Editing a nanobody against a Dyadobacter LuxR-type regulator

The target is a LuxR C-terminal-related transcriptional regulator from Dyadobacter, possibly just one domain of it.

Target sequence: MPDFTESEENASLSDSPVTELTFREWEVLLLISEDRGNKDIAVITSLKIESIRSMRNRIGDKLMLKGHNTLAQFARQHRRALRQLFQVLFLPRRCQ

Starting nanobody, numbered sequentially rather than by an antibody scheme: QVQLQESGGGLVQAGGSLRLSCAASGRIDGSYIMGWFRKAPGKEREFVAAIYWGIGEAYYADSVKGRFAFSRDNAKNTVYLQMNSLKPEDTAVYYCVAGKSDGPMSISESDYDYWGQGTQVTVSS

Modelled complex:
């Protein structure tokens, strides 16, 4: 397998459908990347477990991730890059 | 309905540290951003820091970045602002704030619907 640098990984993610996720889907994705289970995510977000399962399915569909645990594997694998992209998308710009 | 109560303010020497706490009453969920604003004498109220309640991602005003650390404790329904390397210009009344957001974090005070009573921080030279 080719080696990936952080820069190449970030460029790949910026071209991926993660930029099309809603804020709520991003929240769930980041919590999954921290190895949180559905019960923990439901408590943190104050959503029903059924809603978390539905959101995971939608995120998986949008990211074209199929199969058991592929979303969790993706989120964990890209944890740092996903967090950095979230900051670009949702935190205030450092504006002079 | 959310009610916020600050604690931890006080008098400290320059270079010292304080930890502010803000306990929320009522249900806080991932749709909330918690934050701190401060009002110094003769100055307008200014943004200090904010944190997404759900994911714990924090943002800081440039004037405090690297010196202040914002965190939350979901079990206690409480947020903390650890203030290190304090300077006389940090002297202000600090207000805990909360607002709902389904997107980008705001630094505008008008986007925060809930405000605490404020706690005084005084940093002597």
């Amino acid at each position: 397998m080719p080696d990936f640098t952080e820069s190449e990984e970030n460029a790949s993610l910026s071209d991926s459908p993660v930029t099309e996720l809603t804020f709520r889907e991003w929240e769930v994705l980041l919590l999954i990347s921290e190895d949180r289970g559905n019960k923990d995510i439901a408590v943190i977000t104050s959503l029903k477990i059924e809603s978390i399962r539905s959101m995971r399915n939608r995120i998986g569909d949008k990211l074209m991730l199929k199969g058991h645990n592929t979303l969790a594997q993706f989120a964990r694998q890209h944890r740092r890059a996903l967090r950095q992209l979230f900051q670009v998308l949702f935190l205030p710009r450092r504006c002079q | 309905q959310v009610q916020l109560q600050e604690s931890g303010g006080g008098l400290v020497q320059a270079g010292g540290s304080l930890r502010l706490s803000c306990a929320a009453s009522g249900r806080i969920d991932g749709s909330y951003i918690m934050g701190w604003f401060r009002k110094a004498p003769g100055k307008e109220r200014e943004f200090v820091a904010a944190i997404y309640w759900g994911i714990g991602e924090a943002y800081y005003a440039d004037s405090v970045k690297g010196r202040f650390a914002f965190s939350r404790d979901n079990a206690k329904n409480t947020v903390y602002l650890q203030m290190n390397s304090l300077k006389p210009e940090d002297t202000a009344v600090y207000y805990c704030v909360a607002g709902k957001s389904d997107g980008p974090m705001s630094i505008s005070e008008s986007d925060y619907d809930y405000w605490g009573q404020g706690t005084q921080v005084t940093v002597s030279s």

All structures and effects below come from a structure prediction model, not from measurement, and real binding may differ.

Round 1 tries Pro104→Arg in the nanobody's CDR3, where the proline rests on target Phe90. Here's the takeaway: predicted binding deteriorates. The arginine only grazes target Leu89 and Phe90, and nanobody Ile107 loses target Pro92. A flexible, charged chain is probably a poor substitute for a rigid ring beside these hydrophobic residues. The starting design remains the baseline.

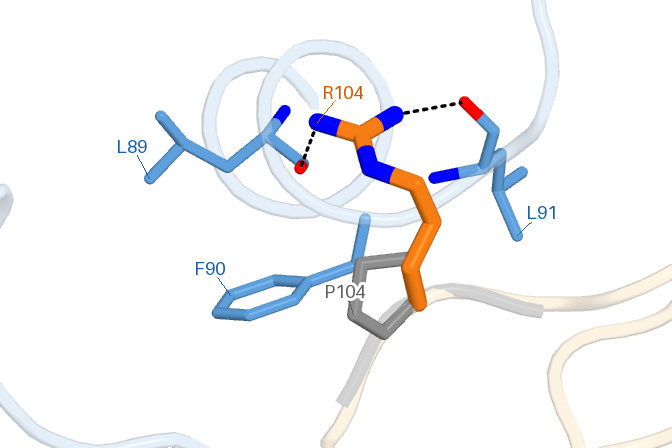
Pro104→Arg near target Leu89, Phe90 and Leu91, with the old side chain gray, the new one orange and target residues blue. Each close-up shows one of several predicted models, with close polar atoms joined by dashes; some don't hold up in repeat predictions, and the text doesn't count them.

Round 2 is Ile55→Leu/Tyr59→Met in CDR2. Ile55 sits against the target's helical residues Glu27, Leu30, Leu31 and Phe86, and Tyr59 against its loop residues Leu91 and Pro92. The pair seems to diminish predicted affinity. Both replacements keep those partners, and the methionine adds target Cys95. However, nanobody Gly30 loses its backbone hydrogen bond to target Ile44, and nanobody Glu57 stops packing against target Gln87 and Leu91, which suggests a shifted fit.

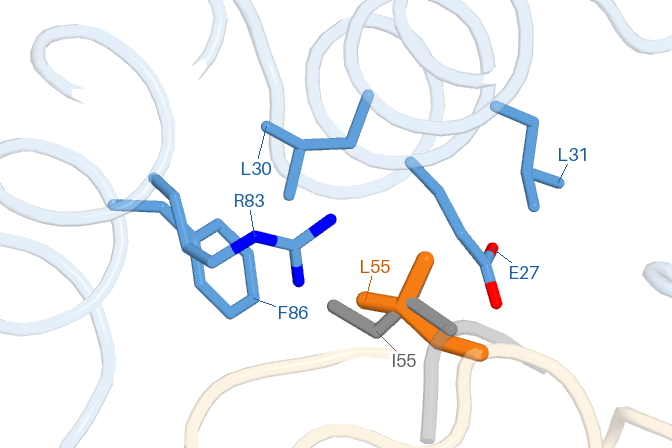
Ile55→Leu among target Glu27, Leu30, Leu31 and Phe86.

Round 3 combines Asp29→Phe/Tyr52→Met. Asp29 in CDR1 touches target Ser46, while Tyr52 in CDR2 contacts target Phe23, Phe86 and Leu91 and hydrogen-bonds to the Phe90 backbone. Per the model, the combination appears to compromise binding severely. No reliable bound arrangement emerges. Losing the tyrosine's ring and hydroxyl is a plausible cause, though the two edits can't be separated.

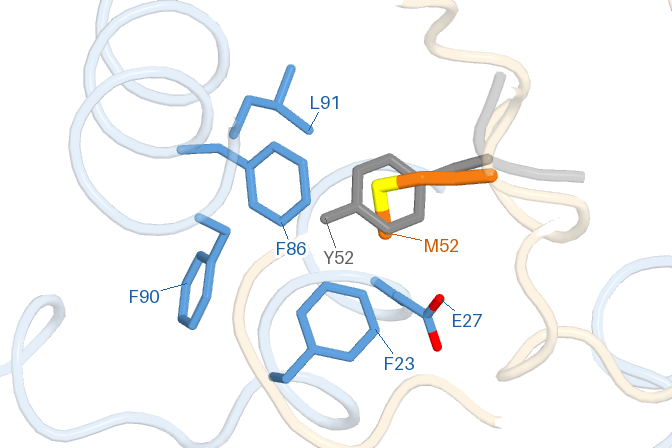
Tyr52→Met with target Phe23, Phe86, Phe90 and Leu91.

Round 4 makes Ile55→Phe alone, at the spot lined by target Glu27, Leu30, Leu31 and Phe86. The upshot is that predicted binding deteriorates sharply. The model can't settle on a placement for the nanobody, possibly because an aromatic ring is too bulky for the space between these helical residues.

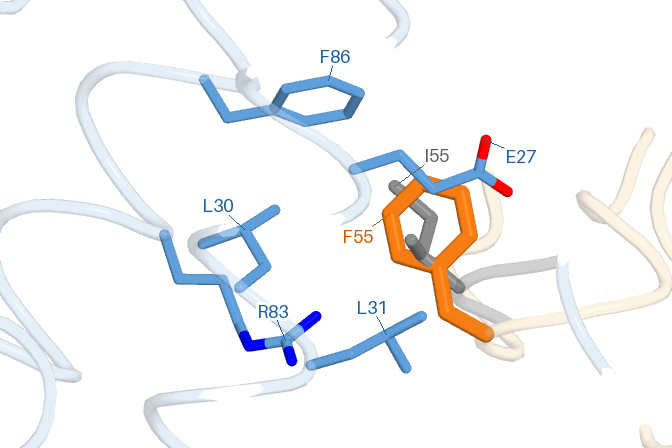
Ile55→Phe beside target Glu27, Leu30, Leu31 and Phe86.

Round 5 is Gly103→Asp in CDR3, where the glycine just brushes target Phe23 and Phe90. This seems to diminish modelled affinity greatly, and there is no dependable structure to inspect. A carboxylate may be costly beside two aromatic rings, or the loop may need glycine's backbone freedom.

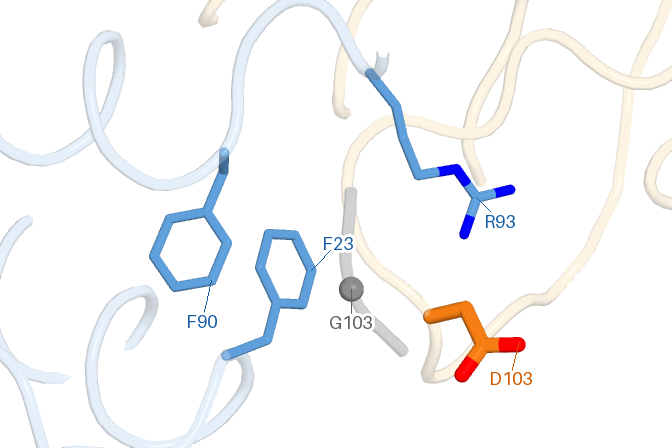
Gly103→Asp near target Phe23, Phe90 and Arg93.

Round 6 tries Tyr52→Met/Gly103→Lys. Both old residues face target Phe23 and Phe90, the tyrosine closely and the glycine marginally. Per the prediction, binding appears badly compromised. The nanobody has no well-defined position on the target. Removing the tyrosine's packing and hydrogen bond could explain that, as could replacing the glycine.

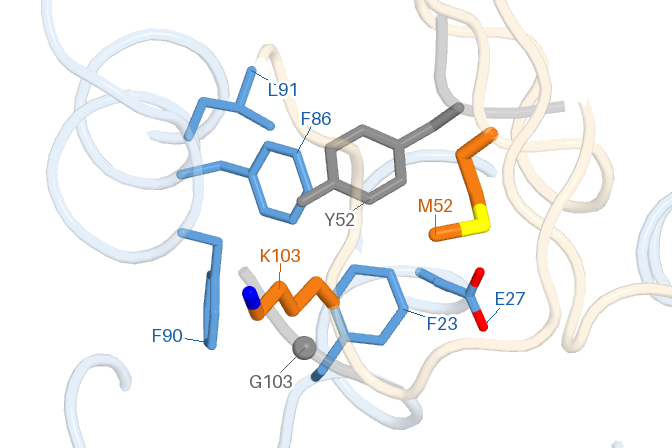
Tyr52→Met/Gly103→Lys with target Phe23, Phe86, Phe90 and Leu91.

Round 7 is Gly54→Ala/Ile55→Val in CDR2. Gly54 skims target Leu31 and Ile44, and Ile55 contacts target Glu27, Leu30, Leu31 and Phe86. Here's the takeaway for this pair: predicted binding improves, and it becomes the baseline. Ala54 now leans on target Glu27. Val55 gives up Leu31 but keeps the other partners and gains a backbone hydrogen bond to target Arg83, while nanobody Ser101 gains one to target Arg24. Adding a carbon at one position and trimming one next door may seat the loop better, but neither edit can take the credit alone.

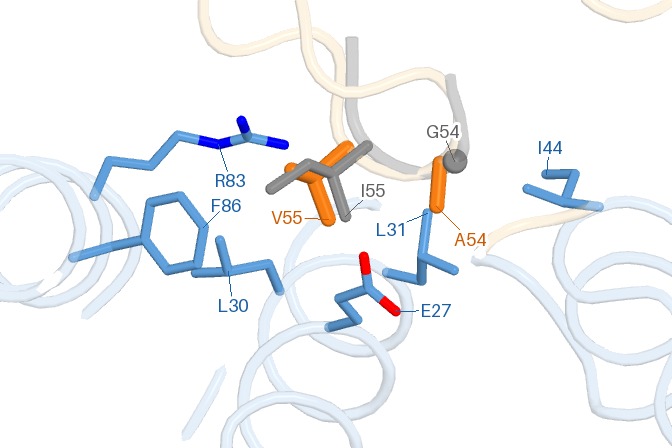
Gly54→Ala/Ile55→Val among target Glu27, Leu30, Arg83 and Phe86.

Round 8 makes Ser101→Thr in CDR3, at the residue with that backbone hydrogen bond to target Arg24. It seems to enhance predicted affinity and joins the baseline. The threonine packs against target Phe23 in place of the hydrogen bond. Nanobody Glu57 regains its packing with target Gln87 and Leu91, although nanobody Ile107 leaves target Pro92. The extra methyl group likely gives the aromatic ring a small nonpolar surface to rest on.

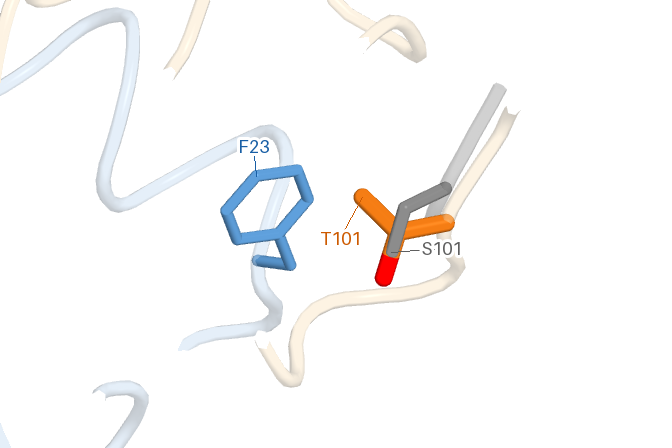
Ser101→Thr next to target Phe23.

Round 9 tries Val55→Tyr/Glu57→Leu in CDR2. Val55 lies against target Glu27, Leu30 and Phe86. Glu57 forms a salt bridge with target Arg83, hydrogen-bonds to Gln87 and also touches Phe86 and Leu91. Per the model, these edits appear to compromise binding heavily, leaving no trustworthy pose. Crowding by the tyrosine would fit the earlier phenylalanine result, though the leucine may contribute.

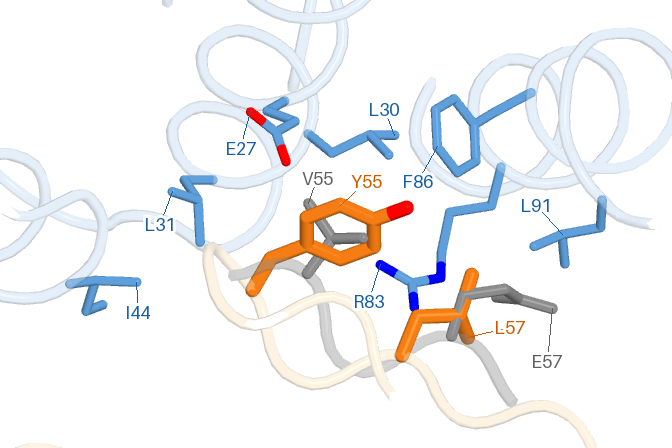
Val55→Tyr/Glu57→Leu with target Glu27, Leu30, Arg83 and Phe86.

Round 10 is Glu57→Ile/Ser108→Arg. Glu57 holds its polar links to target Arg83 and Gln87, whereas Ser108 in CDR3 has no consistent partner. The result is that predicted binding improves, so both edits enter the baseline. Ile57 packs against target Arg83, Phe86 and Gln87, and Arg108 makes no lasting contact. A branched hydrocarbon may suit the phenylalanine ring and the carbon stems of its neighbors well enough to offset the lost salt bridge. The pair also makes the nanobody more positive, so the gain can't be assigned to Ile57 alone.

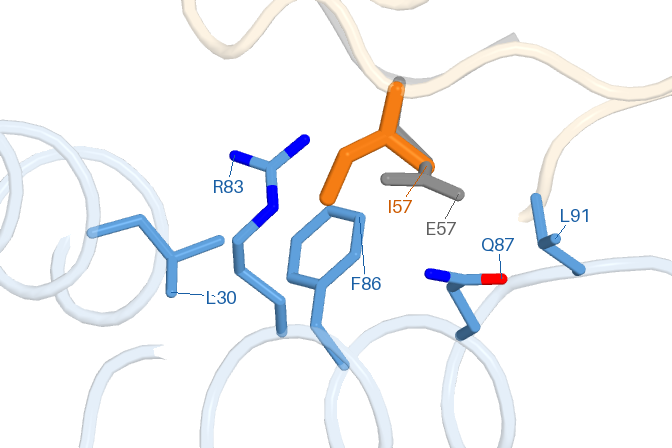
Glu57→Ile beside target Arg83, Phe86, Gln87 and Leu91.

Round 11 makes Gly103→Gln, at the fringe of target Phe23 and Phe90. The edit seems to diminish expected affinity. The glutamine finds no stable partner, while nanobody Tyr52 and Ile57 gain packing with target Phe90 and Leu91, respectively. Those contacts don't explain the decline, so the cost may lie in the loop's conformation.

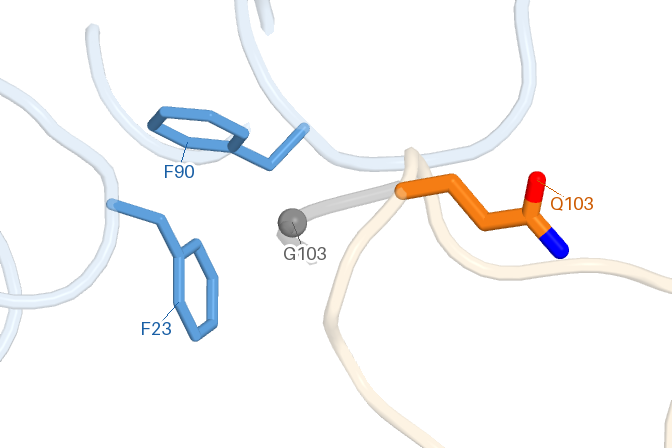
Gly103→Gln near target Phe23 and Phe90.

Round 12 tries Trp53→Leu in CDR2, where the tryptophan hardly reaches target Ile44. Per the prediction, it appears to be neutral, and the baseline keeps tryptophan. The leucine has no persistent contact. Nanobody Asp29, Gly30 and Ile57 pick up target Ser46, Ile44 and Leu91, while nanobody Ala54 and Asn74 let go of target Glu27 and Ile44. These shifts may roughly cancel.

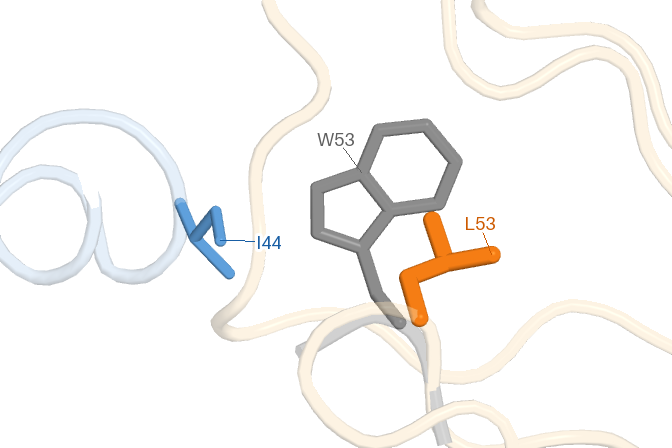
Trp53→Leu next to target Ile44.

Round 13 is Asp29→Glu/Ile57→Asn. Asp29 now only skirts target Thr45 and Ser46, and Ile57 rests on target Arg83, Phe86 and Gln87. Here's the takeaway: computed binding deteriorates. Glu29 stays peripheral. Asn57 keeps Phe86 and hydrogen-bonds to Arg83 and Gln87, which also gain backbone hydrogen bonds from nanobody Val55 and Ala58, but nanobody Tyr52 loses target Leu91. The new bonds may not repay the cost of stripping water from polar groups and giving up hydrophobic packing.

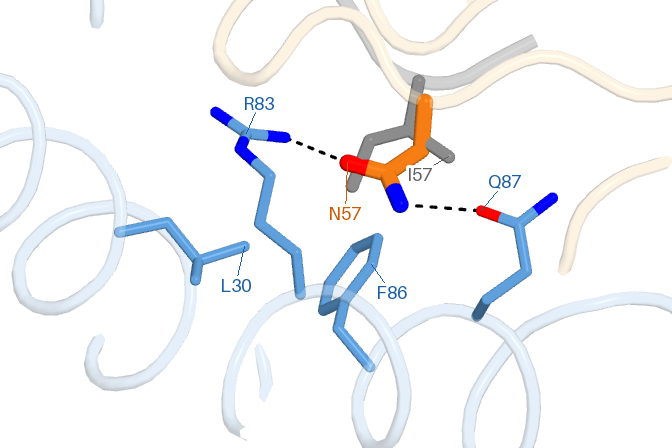
Ile57→Asn among target Leu30, Arg83, Phe86 and Gln87.

Round 14 combines Arg27→Glu/Gly103→Ser. Arg27 in CDR1 lightly touches target Ser46, as Gly103 does target Phe23 and Phe90. Together they seem to diminish predicted affinity drastically, and no convincing complex forms. Even serine may disturb CDR3, though the charge reversal in CDR1 could matter as much.

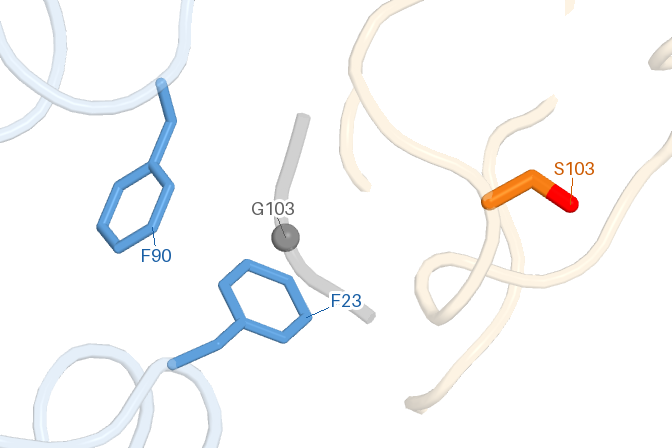
Gly103→Ser near target Phe23 and Phe90, with the variant laid onto the earlier design's pose.

Round 15 tries Ile28→Val/Tyr52→Leu. Ile28 in CDR1 grazes target Ser46, while Tyr52 spans target Phe23, Phe86 and Leu91 and bonds to the Phe90 backbone. Per the model, binding appears severely compromised. Val28 has no regular partner. Leu52 keeps Phe23 and Phe86 but loses Leu91 and the hydrogen bond, and nanobody Ala54 and Val55 slip off target Glu27 and Phe86. Hydrophobicity alone probably can't replace tyrosine's reach and hydroxyl.

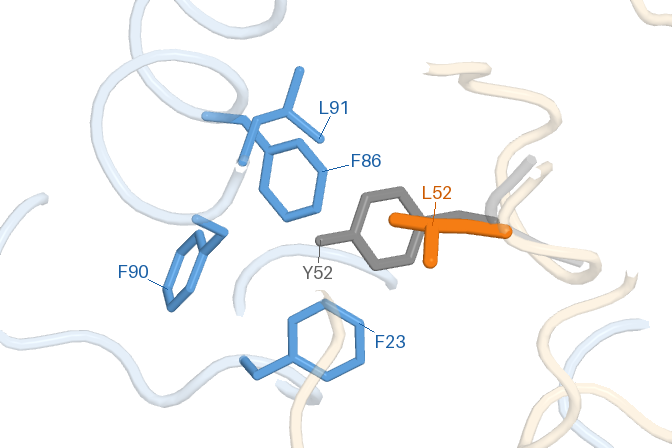
Tyr52→Leu with target Phe23, Phe86, Phe90 and Leu91.

Round 16 is Ala58→Val/Gly103→Leu. Ala58 in CDR2 sits at the edge of target Leu91, and Gly103 at the edge of target Phe23 and Phe90. In short, predicted binding deteriorates. Val58 remains marginal and Leu103 doesn't engage the target. The gains seen with glutamine recur, but nanobody Ala54 and Asn74 lose target Glu27 and Ile44. Since a nonpolar replacement also falls short, losing glycine itself may be the problem.

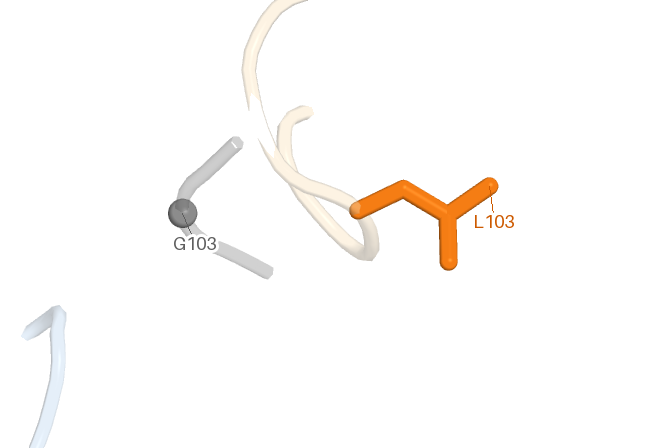
Gly103→Leu with the old binder laid onto the new pose and no target residue close enough to draw.

Round 17 tests Gly103→Lys by itself, again just off target Phe23 and Phe90. It seems to diminish modelled affinity. Like glutamine, lysine holds no steady contact, while nanobody Tyr52 and Ile57 add packing with target Phe90 and Leu91. Acidic, neutral and basic replacements have each fared worse on their own, which points toward loop geometry more than charge.

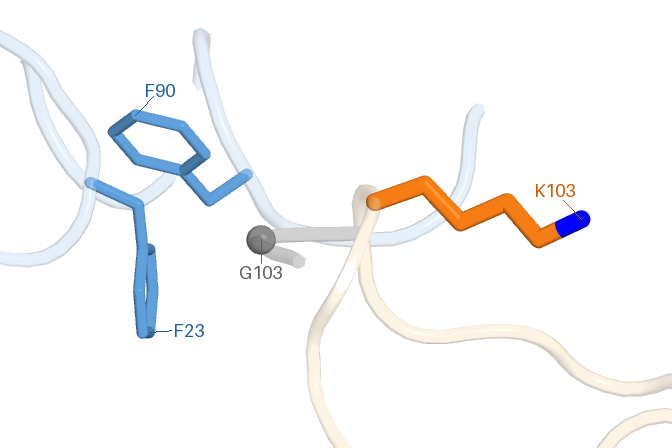
Gly103→Lys near target Phe23 and Phe90.

Round 18 tries Tyr59→Val/Pro104→Ile. Tyr59 covers target Leu91 and Pro92, and Pro104 now only brushes target Phe90. Per the prediction, the pair appears to compromise binding greatly. Val59 keeps Leu91 but misses Pro92, and Ile104 packs against Phe90. That new contact probably can't make up for the loss of tyrosine's broad face, proline's rigidity, or both.

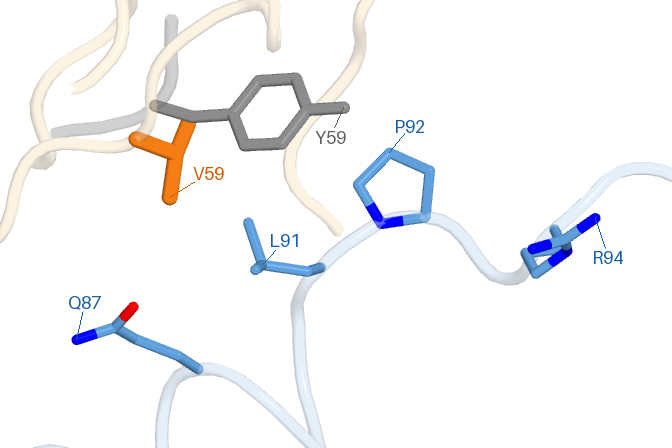
Tyr59→Val beside target Gln87, Leu91, Pro92 and Arg94.

Round 19 is Val55→Thr/Ile57→Met. Val55 contacts target Glu27, Leu30 and Phe86, and Ile57 contacts target Arg83, Phe86 and Gln87. Here's the takeaway: predicted binding deteriorates steeply. Thr55 loses Phe86, Met57 keeps the same partners, and nanobody Asp29 and Ile107 regain target Ser46 and Pro92. The contacts hardly account for so large a drop. A hydroxyl in a largely hydrophobic spot and a floppier chain at 57 may both contribute.

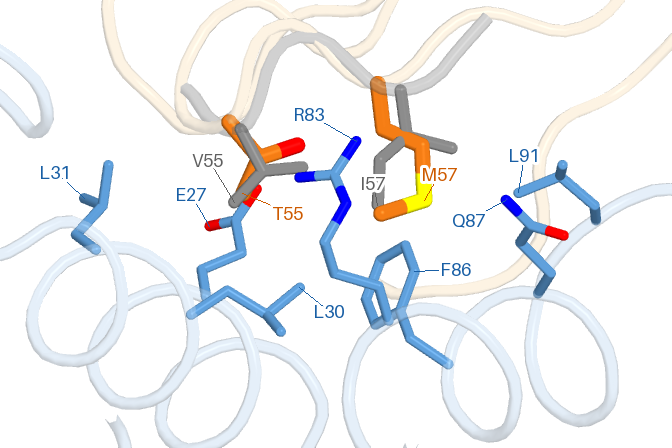
Val55→Thr/Ile57→Met among target Glu27, Leu30, Arg83, Phe86 and Gln87.

The best design overall is the round 10 baseline, carrying Gly54→Ala/Ile55→Val/Glu57→Ile/Ser101→Thr/Ser108→Arg. It is predicted to bind far better than the start, with a confidently modelled interface.

Final sequence: QVQLQESGGGLVQAGGSLRLSCAASGRIDGSYIMGWFRKAPGKEREFVAAIYWAVGIAYYADSVKGRFAFSRDNAKNTVYLQMNSLKPEDTAVYYCVAGKTDGPMSIRESDYDYWGQGTQVTVSS

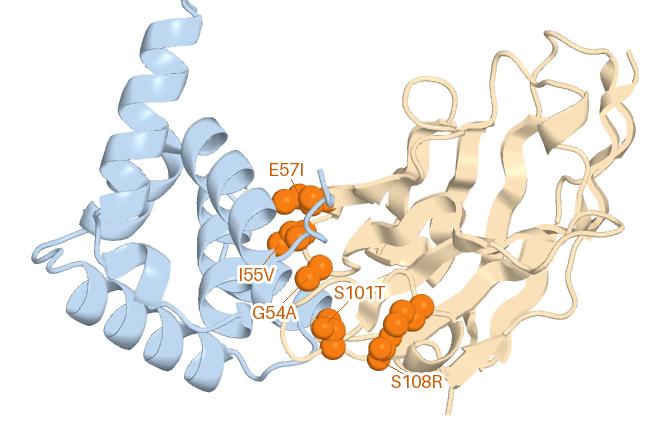
The whole final complex, with the target pale blue, the nanobody pale orange and side chains that differ from the start as orange spheres.

For this target, the predictions favor a close hydrophobic fit led by the nanobody's CDR2. Keep Tyr52 to reach target Phe23, Phe86 and Leu91 and hydrogen-bond to the Phe90 backbone. Use compact nonpolar side chains against the helices: Ala54 at target Glu27, Val55 at target Glu27, Leu30 and Phe86, and Ile57 at target Arg83, Phe86 and Gln87, bearing in mind that each arrives in a paired edit. In CDR3, Thr101 against target Phe23 is the one gain isolated by a single edit.

Along the target's loop, the favored design lays nanobody Tyr59 and Met105 on target Leu91 and Pro92. Met105 also pairs backbones with target Phe90, and nanobody Asp62 forms a salt bridge with target Arg94, though neither position is tested. The predictions argue against an aromatic ring at nanobody position 55 and against replacing Gly103 or Pro104. Less directly, they disfavor aliphatic substitutes for Tyr52 or Tyr59 and polar side chains at 55 or 57, even when those add hydrogen bonds.